Biochemist: The target is YcgZ, a two-component-system connector protein from Pantoea, or possibly one domain of it. The binder is a nanobody, numbered sequentially rather than by an antibody scheme.

Target: MHNSGNRKPADRFRNHYASDEAEARAFNMGTVVYELIDSGTVISRKSVCCKLLARLERCESPEEEHLYFRMIRSLFGRH

Starting nanobody: QVQLQESGGGLVQAGGSLRLSCAASGITISGQLLAWYRQTPGKQRERIAIIADYGIAYYVDSVKGRFTISRDDAKNTMYLQMNSLIPEDTAVYYCNLIYIGEHGSIEFWGRGTQVTVSS

Modelled complex:
């Protein structure tokens, strides 16, 4: 399994395999956090959840949608 | 068997208010995503509001400020408070529960309830 530094957010949604889920989750969480920083919004479980909920409106595939559902679940359910 | 049952729809004058309820049975709503959709004839069903745990919600622009989604996990019920209704809000409103599994999600739907806003 390789970790490429040259991927865009959309590239992580086209071909999800179980071995890539943690990388896709980390990448998407990182982009959410940077969006919050750029907008001057306090980073919290609430503000991250709001961003993930907003992203659901623009999902392009069932795999992308499920990734966001799992990220939302993880914000409120401890591992 | 999972069932979602909407109630509270009906005829209301423009400017009025209405409160929809969605009672779930056969599944607990705690920990799951819940949404309201609406559909007018000839158009695609539209998600208008979605709510996560702790009441964190997102709304489409057309209803933001007028509609409030809420949940009462102890009663296994979701609500939609609709204020300042306009004729464009006339639609069938559907309750949606998103069960988030390890390998995928399963969506459950209510039968829908008609809301009609007269001018």
């Amino acid at each position: 399994m390789h970790n490429s530094g040259n991927r865009k957010p959309a590239d992580r949604f086209r071909n999800h395999y179980a071995s890539d889920e943690a990388e896709a989750r980390a990448f998407n969480m990182g982009t959410v956090v940077y969006e919050l920083i750029d907008s001057g919004t306090v980073i919290s479980r609430k503000s991250v959840c709001c961003k993930l909920l907003a992203r659901l409106e623009r999902c392009e595939s069932p795999e992308e949608e499920h990734l966001y559902f799992r990220m939302i679940r993880s914000l409120f359910g401890r591992h | 068997q999972v069932q979602l049952q909407e109630s509270g729809g009906g005829l209301v004058q423009a400017g009025g208010s209405l409160r929809l309820s969605c009672a779930a049975s056969g599944i607990t709503i705690s920990g799951q995503l819940l949404a309201w959709y609406r559909q007018t004839p000839g158009k695609q069903r539209e998600r208008i509001a979605i709510i996560a745990d702790y009441g964190i919600a997102y709304y489409v622009d057309s209803v933001k400020g007028r509609f409030t989604i809420s949940r009462d996990d102890a009663k296994n019920t979701m609500y939609l408070q609709m204020n300042s209704l306009i004729p464009e809000d006339t639609a069938v409103y559907y309750c949606n529960l998103i069960y988030i599994g390890e390998h995928g999600s399963i969506e459950f739907w209510g039968r829908g309830t008609q809301v009609t806003v007269s001018s």

How does it sit?

Structural biologist: All the structures and outcomes here come from computation, not measurement. The nanobody lies against a helical surface. Its CDR2 covers target K46, C49, L53, A54 and F76, while CDR3 meets target H66, F69, R70 and R73. From CDR1, L33 rests on target F69 and I72. Framework R47 forms a salt bridge with target E65, which also lies near the like-charged binder E107.

Biochemist: The first swap is I100T, in CDR3. The isoleucine lies against target F69, R70 and R73, with a backbone hydrogen bond to R73.

Structural biologist: The calculation is indifferent, so the starting design remains the running best. Threonine keeps the bond and the packing on F69 and R70, but loses the packing on R73. A smaller branched residue seems tolerable.

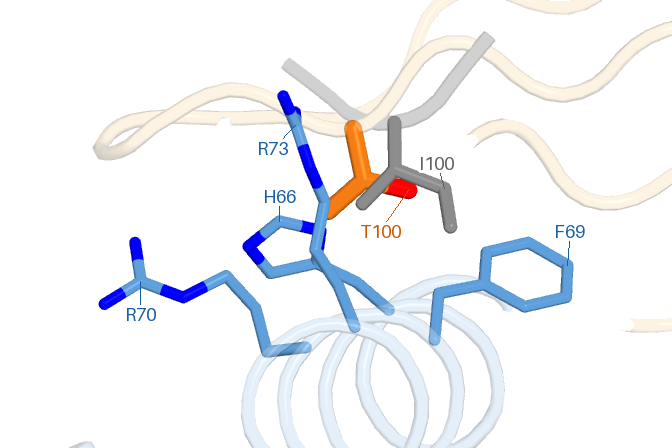
I100T beside target H66, F69, R70 and R73, with the old side chain gray, the new one orange and target residues blue. Only one of the repeated predictions is pictured each time, with dashes for its possible hydrogen bonds; some don't hold up in repeat predictions, and the text doesn't count them.

Biochemist: What about I56V with Y58K? In CDR2, I56 touches target K46, C49 and F76, and Y58 covers target L53 and A54.

Structural biologist: That pair is strongly disfavored, and no reliable pose emerges. Shortening one nonpolar side chain and replacing a ring with a charge may strip too much cover from this largely greasy patch.

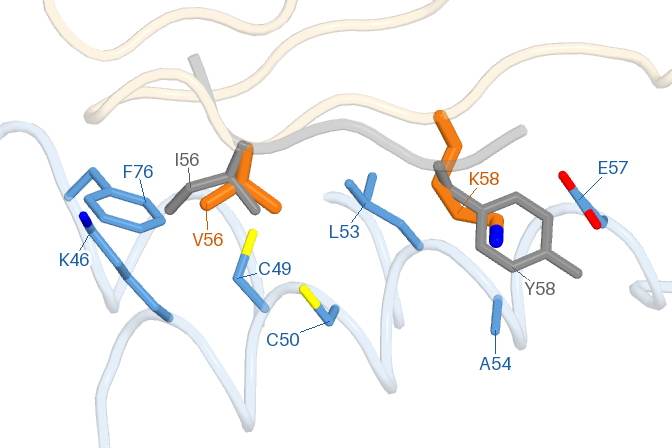
I56V and Y58K with target K46, C49, L53, A54 and F76.

Biochemist: Back at the isoleucine over target F69, R70 and R73, what does I100V do?

Structural biologist: The calculation favors it, and it becomes the running best. Valine makes the same contacts as threonine did, and binder S105 gains a hydrogen bond to target H66. Since the two are similar in shape, valine's methyl may suit the nonpolar surroundings better than a hydroxyl.

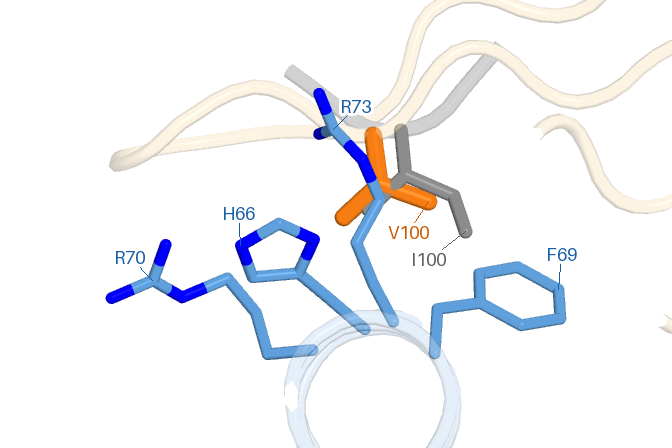
I100V with target H66, F69, R70 and R73.

Biochemist: Next come A52R and S105R. A52, in CDR2, only grazes target C49 and I72. S105, in CDR3, bonds to target H66 and touches F69.

Structural biologist: They are heavily disfavored, leaving no dependable placement for the binder. Arginine may be too large for alanine's niche, and the target's site is already rich in positive charge. Either swap could be responsible.

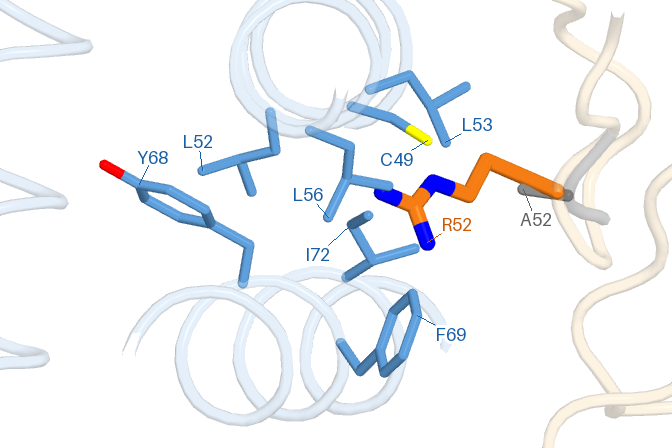
A52R, laid onto the earlier pose, near target C49, L53, F69 and I72.

Biochemist: And V100P with S105R? The valine touches target F69 and R70 and bonds to R73 through its backbone, while the serine meets H66 and F69.

Structural biologist: This variant is also disfavored by a wide margin, with an uncertain pose. Proline lacks a backbone NH and could distort the loop. S105R is suspect for appearing in both variants, but it is never seen alone.

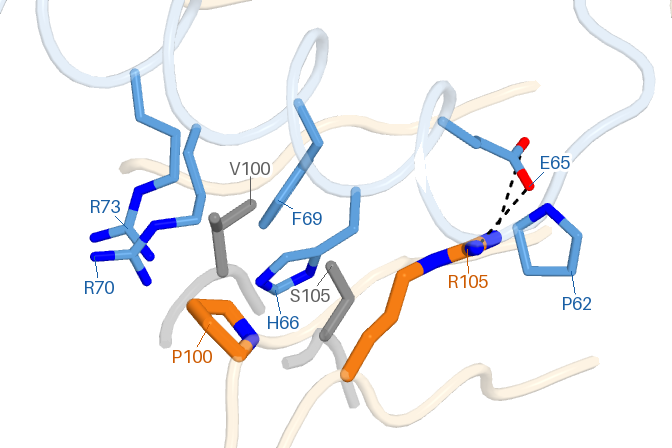
V100P and S105R with target E65, H66, F69, R70 and R73.

Biochemist: Suppose two glycines become aromatic, G31W in CDR1 and G101Y in CDR3. G31 just brushes target R73, and G101 brushes H66 and R70.

Structural biologist: The calculation disfavors that. The rings make only glancing contact, with tryptophan also reaching target R78. Binder E102 gains a backbone bond to R70, but S105 loses its bond to H66. The swaps may cost loop flexibility while burying little.

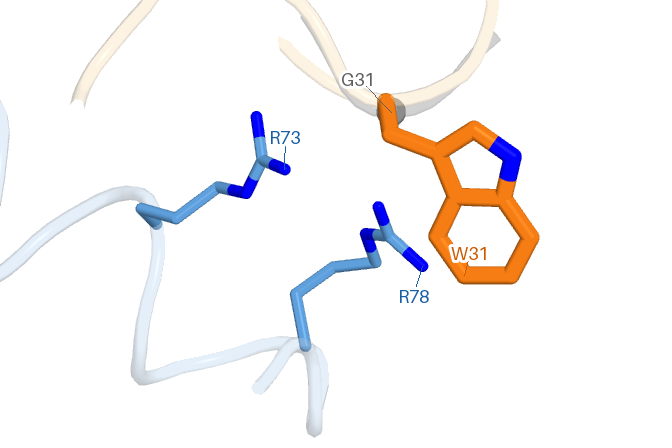
G31W near target R73 and R78.

Biochemist: How about I56Y alone, where isoleucine meets target K46, C49 and F76?

Structural biologist: It is disfavored. Tyrosine touches the same residues, and binder S105 adds a backbone bond to target H66, so the contacts don't explain the result.

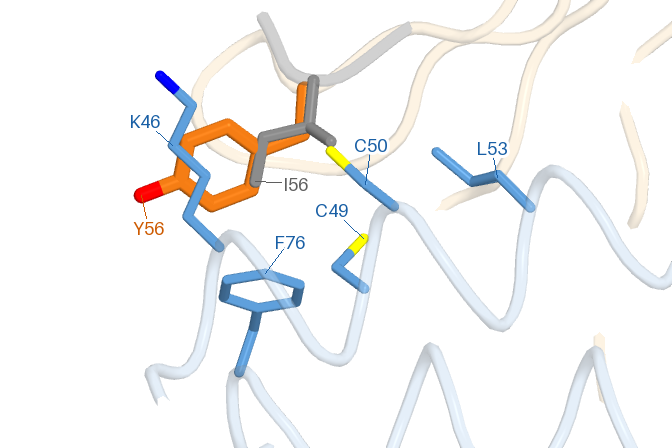
I56Y among target K46, C49, C50, L53 and F76.

Biochemist: Then A57G with Y58F. Binder A57 hardly reaches target L53. In the running best, Y58 lies on target L53, A54 and E57 and hydrogen-bonds to E57.

Structural biologist: Predicted binding is strongly disfavored. Glycine makes no lasting contact, and phenylalanine sits against target K46, C49 and L53, away from E57. Losing the hydroxyl may release the ring, though glycine could also loosen the backbone.

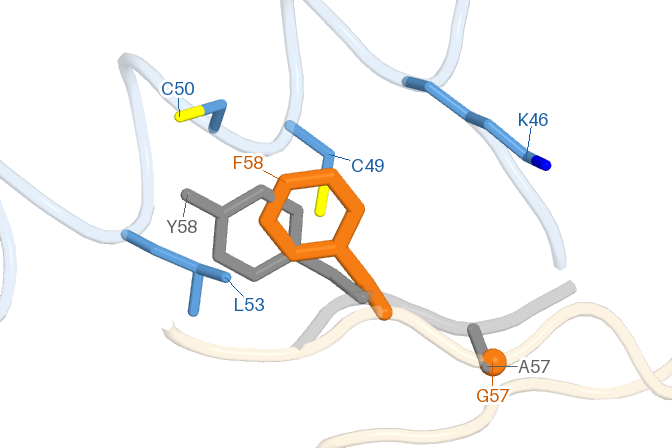
Y58F and A57G near target K46, C49, C50 and L53, with the earlier binder superimposed.

Biochemist: What of Y58H with S105L? That replaces the tyrosine on target L53, A54 and E57, and the serine on H66 and F69.

Structural biologist: The calculation favors the pair, and both enter the running best. Histidine still covers L53 and A54 and bonds to E57. Leucine gives up serine's hydrogen bond but rests against both H66 and F69. Elsewhere, binder R47 bonds to the backbone of target L56 and binder V60 meets E57, while V100 leaves F69 and G104 loses its bond to H66. A polar ring and added nonpolar cover both seem apt, but their shares can't be separated.

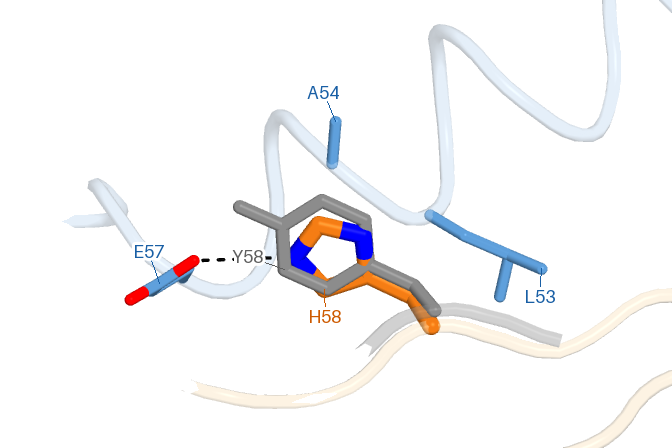
Y58H with target L53, A54 and E57.

Biochemist: Now D53P together with I56Y. Binder D53 lies on target F76, and I56 currently touches K46, C49, C50, L53 and F76.

Structural biologist: This combination is favored and becomes the running best. Proline stays on F76, and tyrosine meets K46, C49 and F76. Binder Q32 gains a hydrogen bond to target R73, and E107 one to H66, while V100 leaves R70.

Biochemist: Yet I56Y was disfavored earlier.

Structural biologist: Yes, in a different background. Proline may stiffen CDR2 and suit a phenyl ring better than aspartate does. It could outweigh the tyrosine or help accommodate it, and the swaps at binder 58 and 105 may matter too.

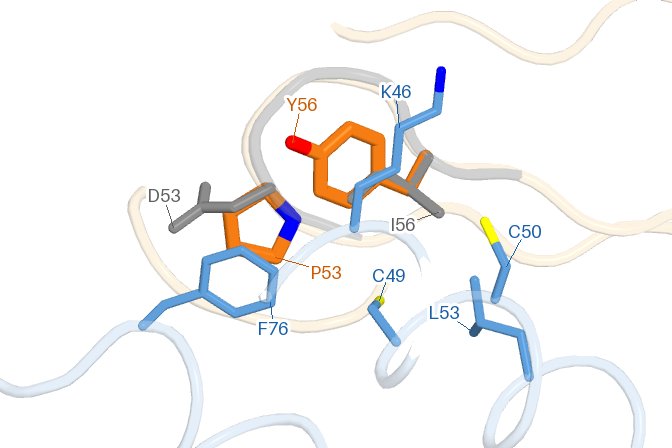
I56Y and D53P with target K46, C49, C50, L53 and F76.

Biochemist: What happens with I50W? This CDR2 isoleucine rests on target L53.

Structural biologist: It is sharply disfavored. The nanobody adopts a different pose, with tryptophan on target G30, T31 and Y34. The large ring probably cannot fit in the original interface.

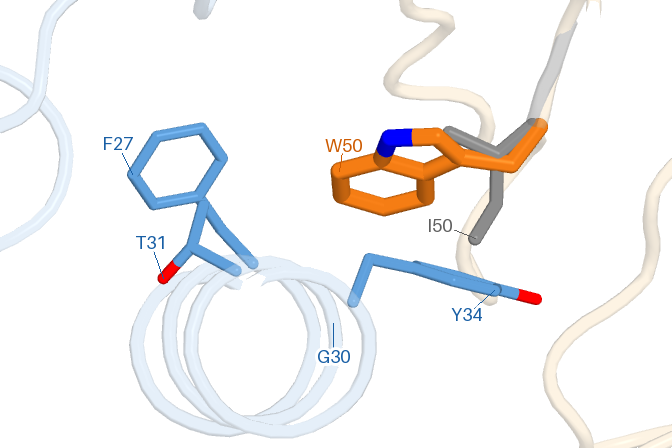
I50W with target F27, G30, T31 and Y34, and the earlier binder superimposed.

Biochemist: And G104E, at a CDR3 glycine that now has no persistent target contact?

Structural biologist: It is neither favored nor disfavored, so the running best stands. Glutamate finds no partner either, presumably facing solvent. Binder V100 regains target F69 and R70, while E107 loses its bond to H66.

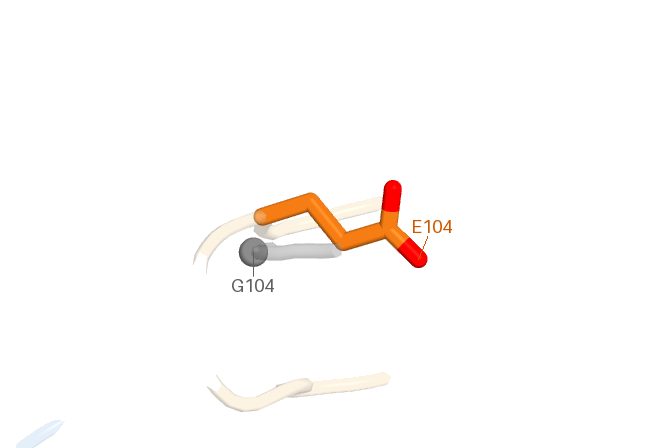
G104E, with no target residue close enough to draw.

Biochemist: Take I50T with Y56D. The isoleucine touches target L53, and the tyrosine K46, C49 and F76.

Structural biologist: The calculation strongly disfavors them. Threonine still reaches L53. Aspartate forms a salt bridge with K46 and touches C50, but leaves C49 and F76. Two smaller, polar residues may cover this nonpolar surface poorly.

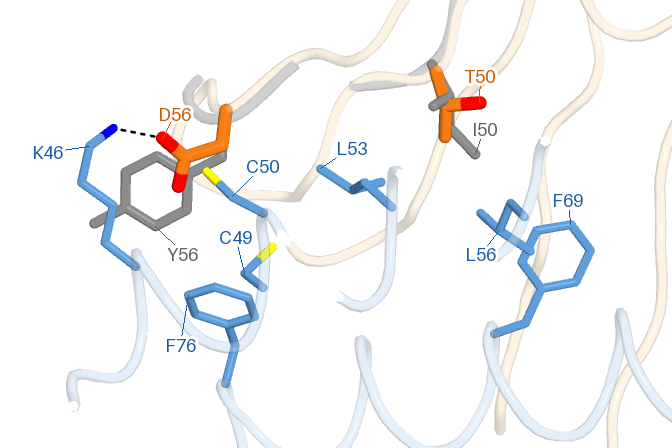
Y56D and I50T with target K46, C49, C50, L53 and F76.

Biochemist: What about Y56M with Y59K? Y56 has those same partners, while binder Y59 only skims target E57.

Structural biologist: That variant is disfavored. Methionine keeps tyrosine's partners and adds target C50, and lysine remains marginal to E57, without a salt bridge. The contacts offer no clear reason.

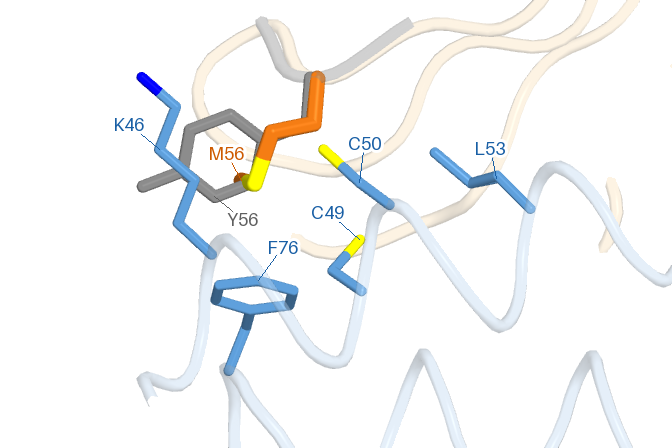
Y56M among target K46, C49, C50, L53 and F76.

Biochemist: Then V100E. In the running best, the valine leans on target R73.

Structural biologist: Glutamate is disfavored, although it keeps that contact and forms a salt bridge with target R70. An ion pair may not repay the cost of drawing a charge out of water, and the compact, branched shape is lost.

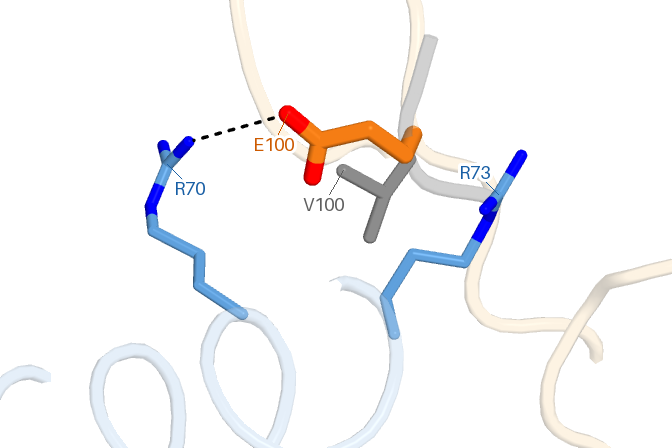
V100E with target R70 and R73.

Biochemist: Does S30G matter? That CDR1 serine has no regular contact with the target.

Structural biologist: The calculation sees little difference, and the swap isn't kept. Glycine also stays clear, as expected for a position outside the interface.

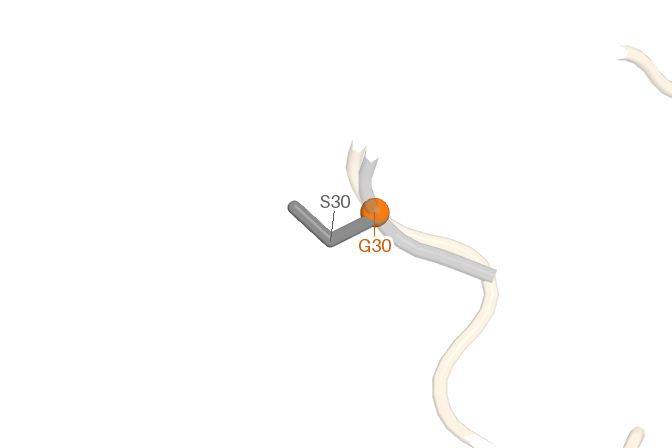
S30G, with no target residue within drawing range.

Biochemist: How do G31A and Y59H fare? Binder G31 now has a backbone bond to target R73, and Y59 grazes E57.

Structural biologist: They come out about level, and neither is carried forward. Alanine preserves the bond and touches target H79, histidine has no stable contact, and binder E107 loses its bond to H66. Small gains and losses may cancel.

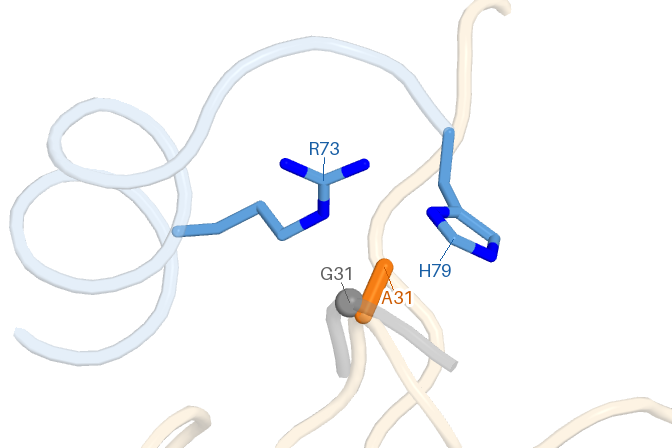
G31A with target R73 and H79.

Biochemist: And G31F with Y56D, replacing the glycine bonded to target R73 and the tyrosine on K46, C49 and F76?

Structural biologist: The calculation has no clear preference, so the running best is unchanged. Phenylalanine keeps the backbone bond and meets H79. Aspartate again pairs with K46 and touches C50. This casts suspicion on I50T in the earlier Y56D variant, though phenylalanine might be offsetting a cost here.

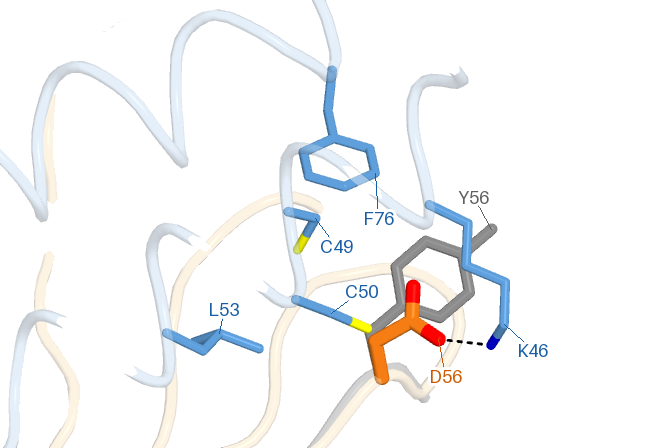
Y56D with target K46, C49, C50, L53 and F76.

Biochemist: What about Y56R with Y59S? Again, Y56 lies on target K46, C49 and F76, and Y59 is at the fringe of E57.

Structural biologist: The pair is heavily disfavored, and no convincing pose is found. Arginine would put positive charge beside K46, so repulsion is plausible, but losing the ring at binder 59 could contribute.

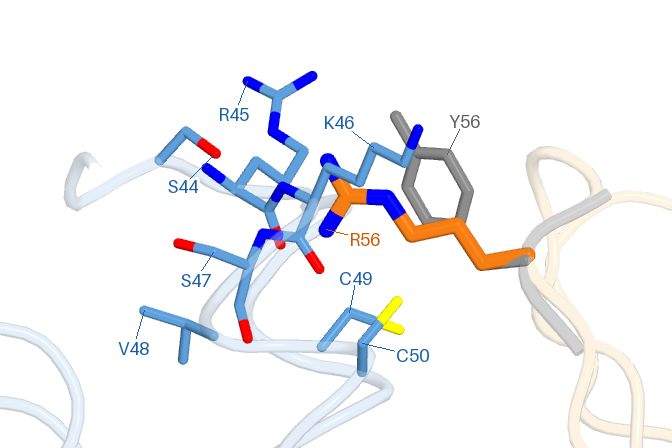
Y56R, laid onto the earlier pose, near target R45, K46, C49 and C50.

Biochemist: Which design is best overall?

Structural biologist: The one carrying D53P, I56Y, Y58H, I100V and S105L. The calculation favors it by a large margin over the start, and its predicted interface is confident.

Final nanobody: QVQLQESGGGLVQAGGSLRLSCAASGITISGQLLAWYRQTPGKQRERIAIIAPYGYAHYVDSVKGRFTISRDDAKNTMYLQMNSLIPEDTAVYYCNLIYVGEHGLIEFWGRGTQVTVSS

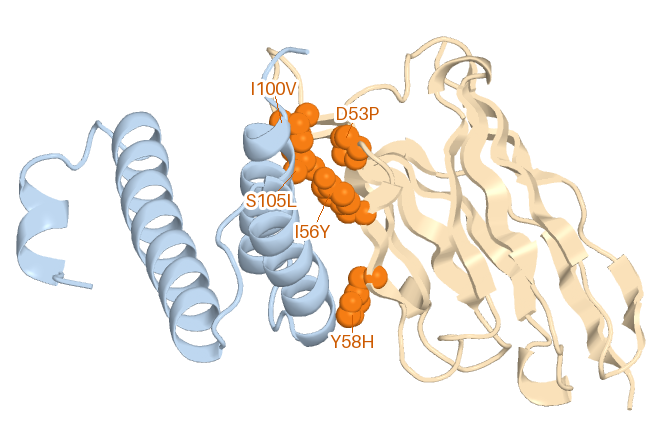
The final complex, with the target pale blue, the binder pale orange and side chains that differ from the start as orange spheres.

Biochemist: So what does this target want from a binder?

Structural biologist: The predictions favor close nonpolar cover with polar contacts around it. Binder L33, I98 and L105 cover target F69, while A52, P53, Y54 and Y56 gather around target F76. Target L53 suits a medium-sized aliphatic residue such as binder I50, along with a ring at 58 that can hydrogen-bond to target E57. At binder 100, small, branched, nonpolar valine is preferred. Around these, binder R47 pairs with target E65, G31 and Q32 bond to target R73, and E107 bonds to target H66.

Binder 56 depends on context, with tyrosine and aspartate each workable in the right company. Binder 30 and 104 tolerate the swaps tried but gain nothing from them.

The predictions argue against tryptophan at binder 50 and glutamate at 100, despite its salt bridge. They also caution against threonine at 50, phenylalanine at 58, proline at 100, and arginine or lysine at 52, 56, 58, 59 or 105, although each of those appears only alongside another swap.